The target is a Cupin type-2 domain-containing protein from Micromonosporaceae.

Target sequence: MDRGGFRRYDEPGFRTHNEPGPHTHTVPEVFCIFQGSGTIEINGARADRFTAGDVLLIEPGEDHHLISEGDEPLVFSWMHLLP

Starting nanobody, numbered sequentially along the chain: EVQLVESGGGLVQPGGSLRLSCAASGFTLSSFSMSWVRQAPGKGLEWIGRIGSGGSTDYNPSLKSLVTISRDNSKNTLYLQMNSLRAEDTATYYCARVGFIKINRGNISYFYRYWGQGTTVTVSS

The two are predicted to dock like this:
Amino acid sequence: MDRGGFRRYDEPGFRTHNEPGPHTHTVPEVFCIFQGSGTIEINGARADRFTAGDVLLIEPGEDHHLISEGDEPLVFSWMHLLP
Amino acid sequence: EVQLVESGGGLVQPGGSLRLSCAASGFTLSSFSMSWVRQAPGKGLEWIGRIGSGGSTDYNPSLKSLVTISRDNSKNTLYLQMNSLRAEDTATYYCARVGFIKINRGNISYFYRYWGQGTTVTVSS
């Protein structure tokens, strides 16, 4: 598993990790949102909205997905934190 | 099934102390960040503090000198110790499991997917 990266998604409605099953990690994960807006889903439910300038820290074991809902491309960095 | 059950609330005199408990089941408490939150009658939610999976604690600055969060991993139980209680500490107290944290321009928001039912503390002469 990579420890961090940079992502850009141009398509409206894009949902991160849209494969079957939950998307979880054993360590905390940070998202730094540079561009775009949308919704974060936690454990199958819409939890809150995000926009550029937000930092999202996802606790270990939480199934999470970012959904791009704005007119701009979704651009963020992500990183897994050490225990 | 994830469950959180608070206990230890009741009537206490001003200046008194009280320890609340939160029994967790369906998950290992020490693997998650946990918060204590309270709601006074007719008021909104007020964050008390958090204990991280590694055991580090973080408190609301206005309450920091009055509260201590701890846990007993062998009992899968979270505790809130409260001292020097005042009438304004009258509230329903909840434990909750932190799902994620959002930070923007110094503003911190906590999302809690799983909550307990709460335990009521009344501080009255």

All structures and binding effects here are computed rather than measured, reflecting how a prediction model rates the interface.

## Variant 1

With Phe100Met and Phe111Tyr in the binder's CDR3, predicted binding is stronger, and this becomes the baseline. Met100 keeps the phenylalanine's contacts with target Ile40 and Ile58, gives up Ile42, Ala47 and Asp48, and reaches Leu56. Tyr111 rests against target Ile42 and Ala47 as before. Flexible methionine may fit this hydrophobic patch better, but neither edit can be credited alone.

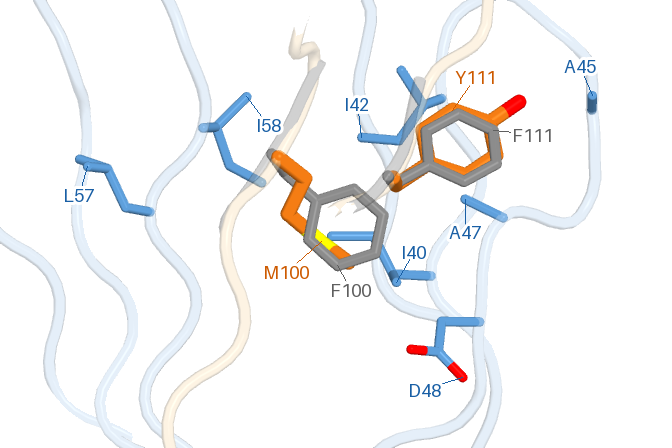
Phe100Met and Phe111Tyr, old side chains gray and new ones orange, with target residues including Ile40, Ile42, Ala47 and Ile58 in blue. In every panel, a dashed line is a polar contact in that particular model; the text goes by what most predictions agree on, which may be fewer bonds.

## Variant 2

Asn104Leu in CDR3 is predicted to be deleterious. Asparagine hydrogen-bonds to target Asp54, whereas leucine only leans on Gly53. That nonpolar contact probably cannot repay the lost bond, and the baseline stands.

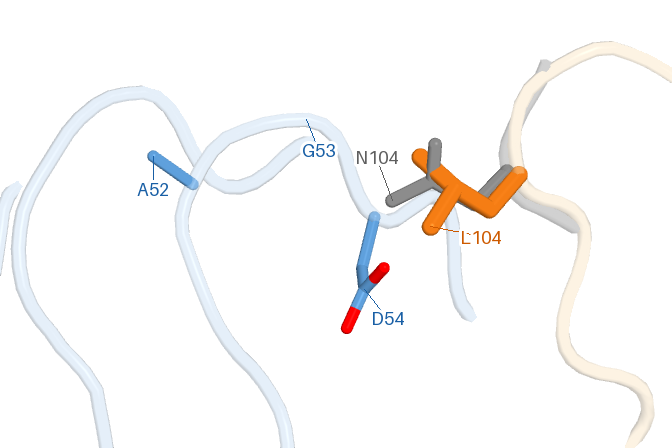
Asn104Leu beside target Ala52, Gly53 and Asp54.

## Variant 3

Lys102Pro in CDR3 makes predicted affinity far lower. The lysine forms a salt bridge with target Asp48, hydrogen-bonds to the Arg49 backbone and touches Asp54 and Leu56. With proline, the binder cannot be placed reliably. Proline removes the charge and may also distort the neighbouring backbone, which pairs with a target strand.

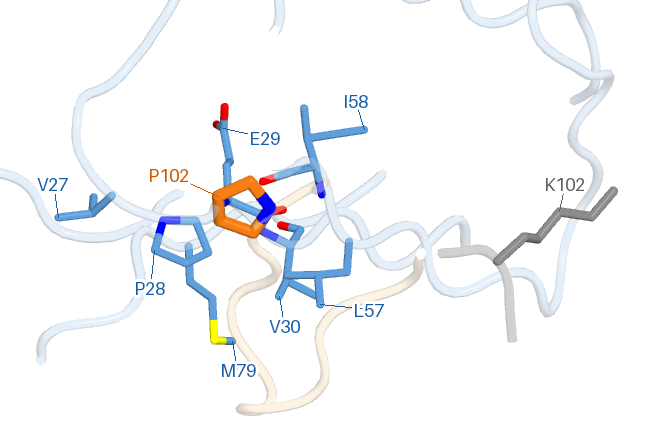
Lys102Pro laid onto the baseline pose, with target residues including Glu29, Leu57 and Ile58.

## Variant 4

Phe32Tyr in CDR1 comes with Gly99Asn in CDR3, and the modelled interface deteriorates. Where Phe32 grazes target Pro60 and Glu62, tyrosine lies against Glu59 and Pro60 and hydrogen-bonds to the Pro60 backbone. Asn99 keeps the backbone bond to target Glu59 and adds contact with Glu62.

Binder Lys102 and Tyr111 gain polar contacts, but hydrophobic ones are lost: binder Met100, Ile101 and Tyr111 stop packing against target Leu56, Leu57 and Ile42, respectively. That trade may be the cost, though it cannot be assigned to either edit.

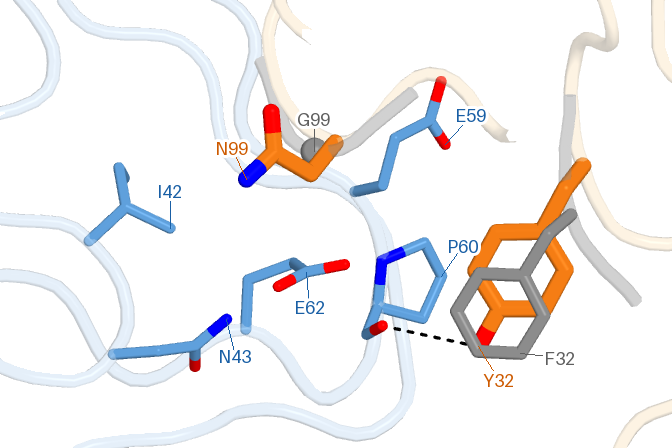
Gly99Asn and Phe32Tyr with target Ile42, Asn43, Glu59, Pro60 and Glu62.

## Variant 5

Gly52Asn in CDR2 plus Ile103Leu in CDR3 is inferior by the score. Binder position 52 has no consistent target contact in either form, and position 103 keeps its backbone bond to target Val55. Binder Asn104 even gains packing against target Asp54, so the contacts do not explain the decline.

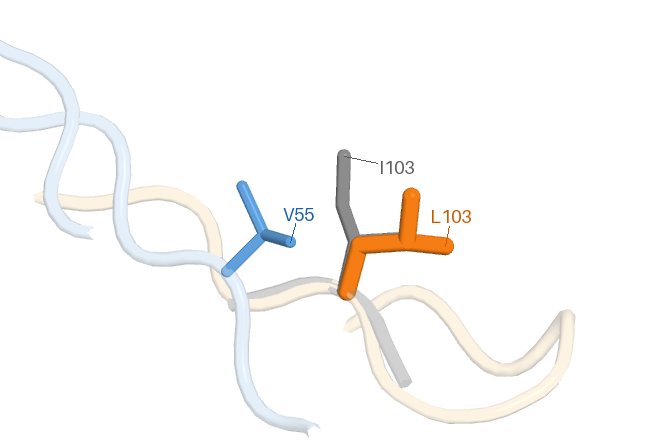
Ile103Leu next to target Val55.

## Variant 6

Ser109Gly in CDR3 is predicted to be neutral and is not carried forward. Serine only brushes target Asp48 and glycine makes no lasting contact, so there seems little to lose.

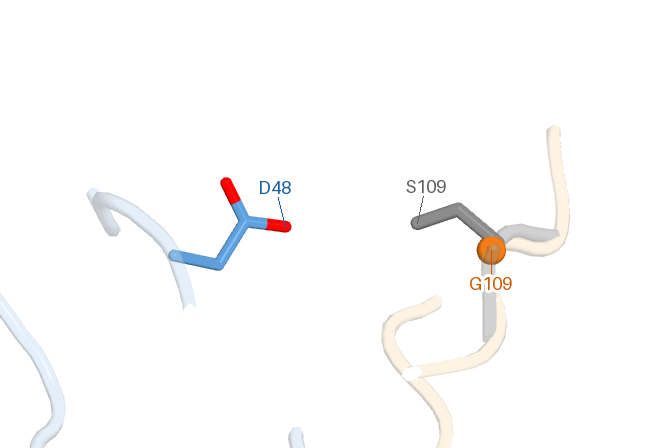
Ser109Gly near target Asp48.

## Variant 7

Combining Met100Lys with Lys102His leaves predicted binding much weaker, with no dependable binding geometry. The first edit brings a charge to the hydrophobic patch of target Ile40, Leu56 and Ile58. The second replaces the salt-bridge partner of target Asp48 with a shorter, mostly uncharged side chain. Either could be responsible.

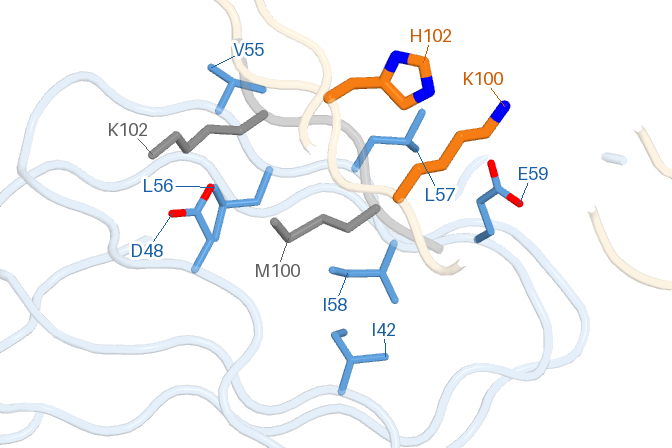
Met100Lys and Lys102His with target residues including Asp48, Leu56 and Ile58.

## Variant 8

With Asn104His, the modelled interface improves, and the edit joins the baseline. Histidine retains the hydrogen bond to target Asp54 and also packs against it, while binder Lys102 loses its own packing there. Set beside the leucine result, this suggests that added bulk helps provided the polar bond survives.

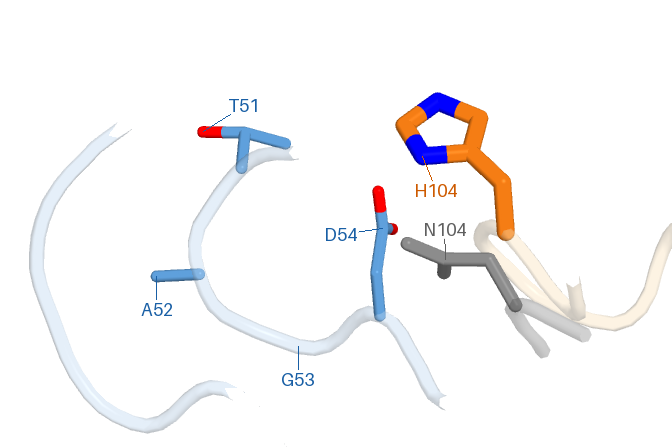
Asn104His beside target Thr51, Ala52, Gly53 and Asp54.

## Variant 9

Arg97Asn, at the start of CDR3, lowers predicted affinity. Arginine forms a salt bridge with Glu62 in a target loop, which the short, neutral asparagine scarcely reaches. Binder Arg113 picks up a salt bridge to that glutamate, apparently without making up the loss.

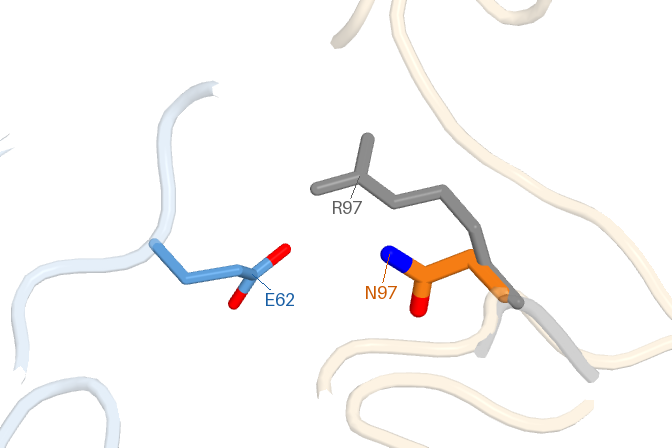
Arg97Asn near target Glu62.

## Variant 10

Arg113Ser, near the end of CDR3, makes predicted binding much stronger and gives the new baseline. Arginine lies against target Asn43 and hydrogen-bonds to its backbone, whereas serine bonds to Glu62. A small hydroxyl group may suit this spot because it can share the glutamate with binder Arg97 without placing another large cation nearby.

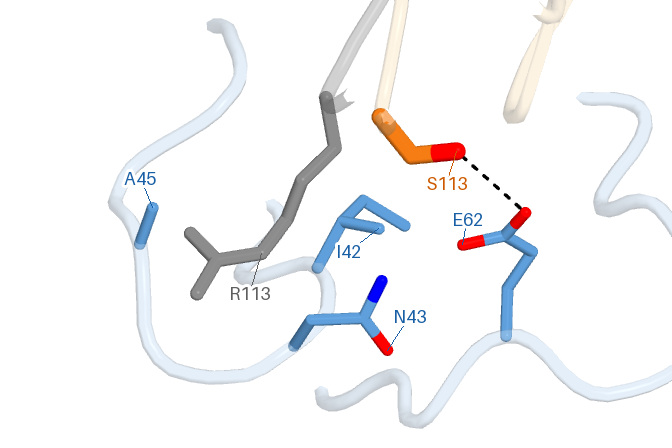
Arg113Ser with target Ile42, Asn43, Ala45 and Glu62.

## Variant 11

Gly99Asn, now on its own, is predicted to be strongly deleterious. The backbone bond to target Glu59 persists, and the new side chain presses on Ile42 and Glu62. Binder Tyr111 trades target Ile42 for Asp48, while binder Lys102 loses its packing against that aspartate. The likely reading is that a side chain here crowds its neighbours out of position.

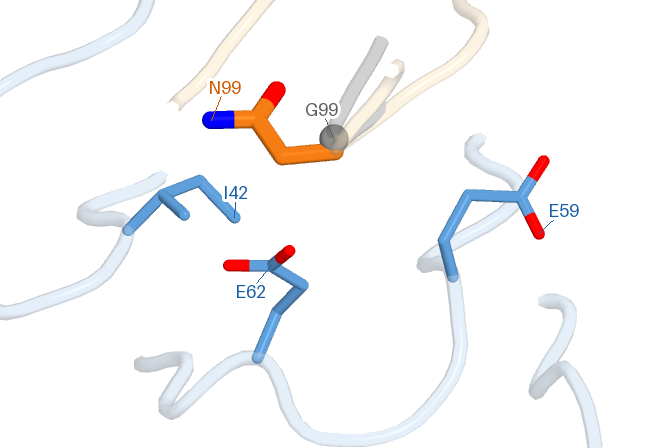
Gly99Asn among target Ile42, Glu59 and Glu62.

## Variant 12

For Ile101Phe together with Ser113Gly, both in CDR3, predicted affinity is lower. Phe101 holds the backbone bond to target Leu57 and adds packing against Leu57 and Glu59. Gly113 makes a backbone hydrogen bond to target Asn43 but loses serine's bond to Glu62. That loss is a plausible cause, although the bulkier Phe101 may contribute.

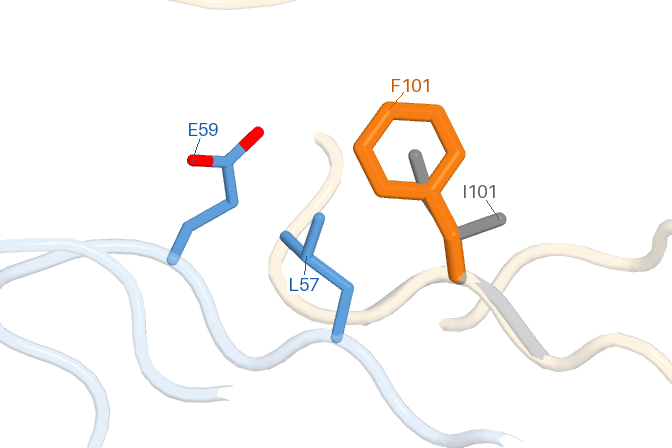
Ile101Phe beside target Leu57 and Glu59.

## Variant 13

Ile103Asn is far inferior by the score. Isoleucine pairs its backbone with target Val55, and the variant has no trustworthy placement on the target. Asparagine could in principle make the same bond, so its polarity or weaker preference for strand geometry may be the problem.

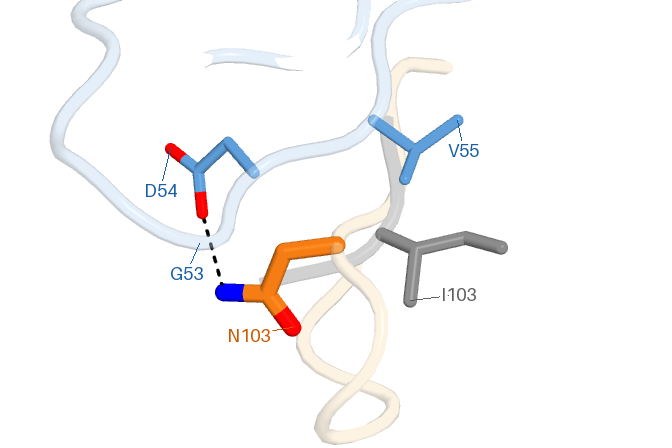
Ile103Asn with target Gly53, Asp54 and Val55.

## Variant 14

Ser109Tyr leaves predicted binding essentially unchanged, so serine stays. Despite its size, tyrosine also just skims target Asp48. Together with the glycine result, this suggests a peripheral position.

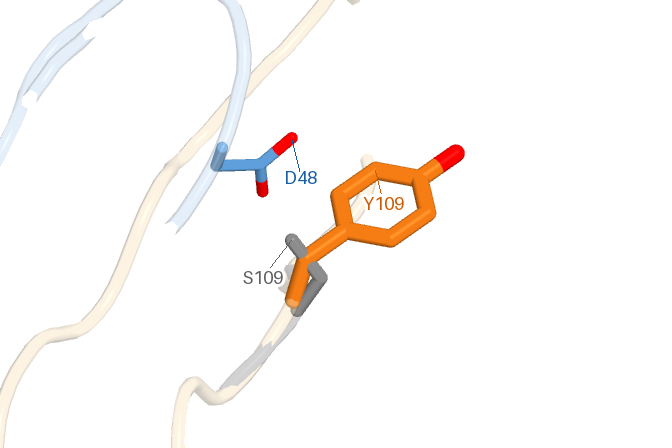
Ser109Tyr near target Asp48.

## Variant 15

With Gly99Val, the modelled interface deteriorates sharply. Like asparagine, valine keeps the backbone bond to target Glu59 while pushing against Ile42 and Glu62. Binder Ile101 gains packing with target Leu57, but binder Ser113 switches its hydrogen bond from target Glu62 to Asn43. Since polar and nonpolar replacements both fare badly, lack of room is the likelier explanation.

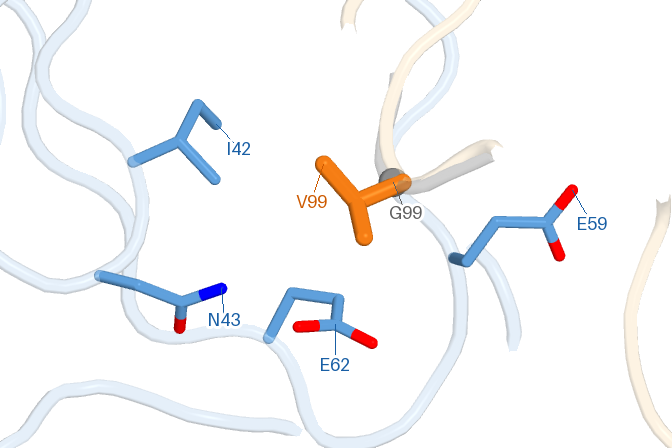
Gly99Val among target Ile42, Asn43, Glu59 and Glu62.

## Variant 16

Gly99Tyr with Met100Lys gives far lower predicted affinity, and no reliable complex emerges. A large ring in glycine's tight space and a charge facing target Ile40, Leu56 and Ile58 could each do harm, but their effects cannot be separated.

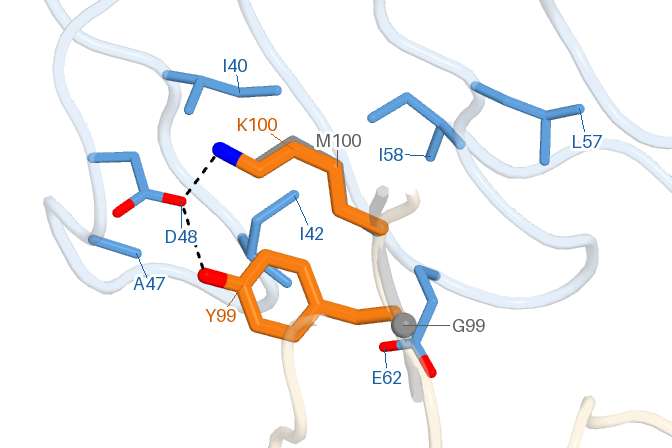
Met100Lys and Gly99Tyr with target residues including Ile40, Ile42, Ile58 and Glu62.

## Variant 17

The pair Ile101Val and Ile103Leu is predicted to be neutral, so the baseline is kept. The new residues preserve the backbone bonds to target Leu57 and Val55, respectively, and each adds packing against its partner. Backbone pairing seems to matter more here than the exact aliphatic shape.

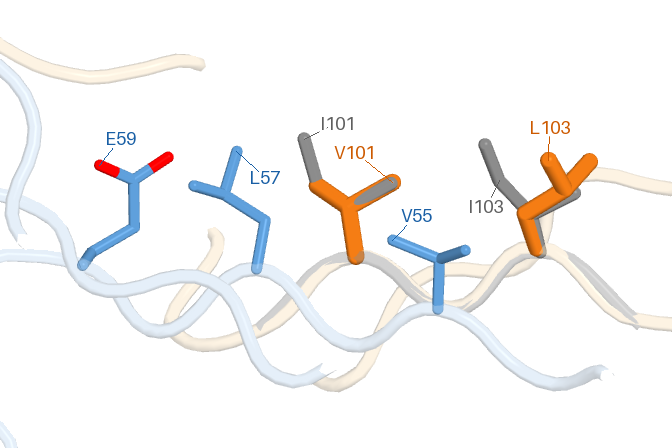
Ile101Val and Ile103Leu along target Val55, Leu57 and Glu59.

## The resulting design and the target's preferences

The best design of the series carries Phe100Met, Asn104His, Phe111Tyr and Arg113Ser. Its predicted binding is far stronger than that of the starting nanobody, and its interface is modelled with confidence.

Final sequence: EVQLVESGGGLVQPGGSLRLSCAASGFTLSSFSMSWVRQAPGKGLEWIGRIGSGGSTDYNPSLKSLVTISRDNSKNTLYLQMNSLRAEDTATYYCARVGMIKIHRGNISYYYSYWGQGTTVTVSS

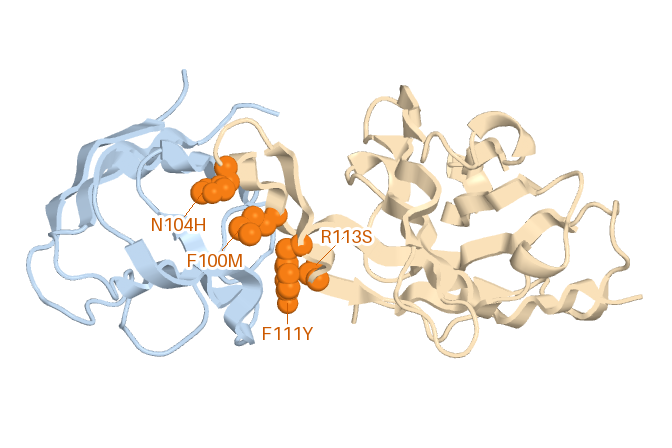
The whole final complex, target pale blue and binder pale orange, with side chains that differ from the start as orange spheres.

The predictions favor a CDR3 that runs alongside a target strand, with binder residues 99, 101 and 103 making backbone hydrogen bonds to target Glu59, Leu57 and Val55. They prefer glycine at 99, and aliphatic residues suit 101 and 103. Hydrophobic cover comes from binder Met100 on target Ile40, Leu56 and Ile58, and from the ring of binder Tyr111 on target Ile42 and Ala47. In CDR1, Phe32 rests against target Glu59.

Around this core, the predictions favor positive or hydrogen-bonding partners for the target's acidic residues: binder Arg97 and a small, polar Ser113 for target Glu62, binder Lys102 for target Asp48, and binder His104 for target Asp54. Binder position 109 tolerates both small and large residues.

In the binder, they disfavor adding a side chain at 99, proline at 102, asparagine at 103, leucine at 104 and losing the charge at 97. Lysine at 100 also looks unfavorable, although it appears only alongside other edits.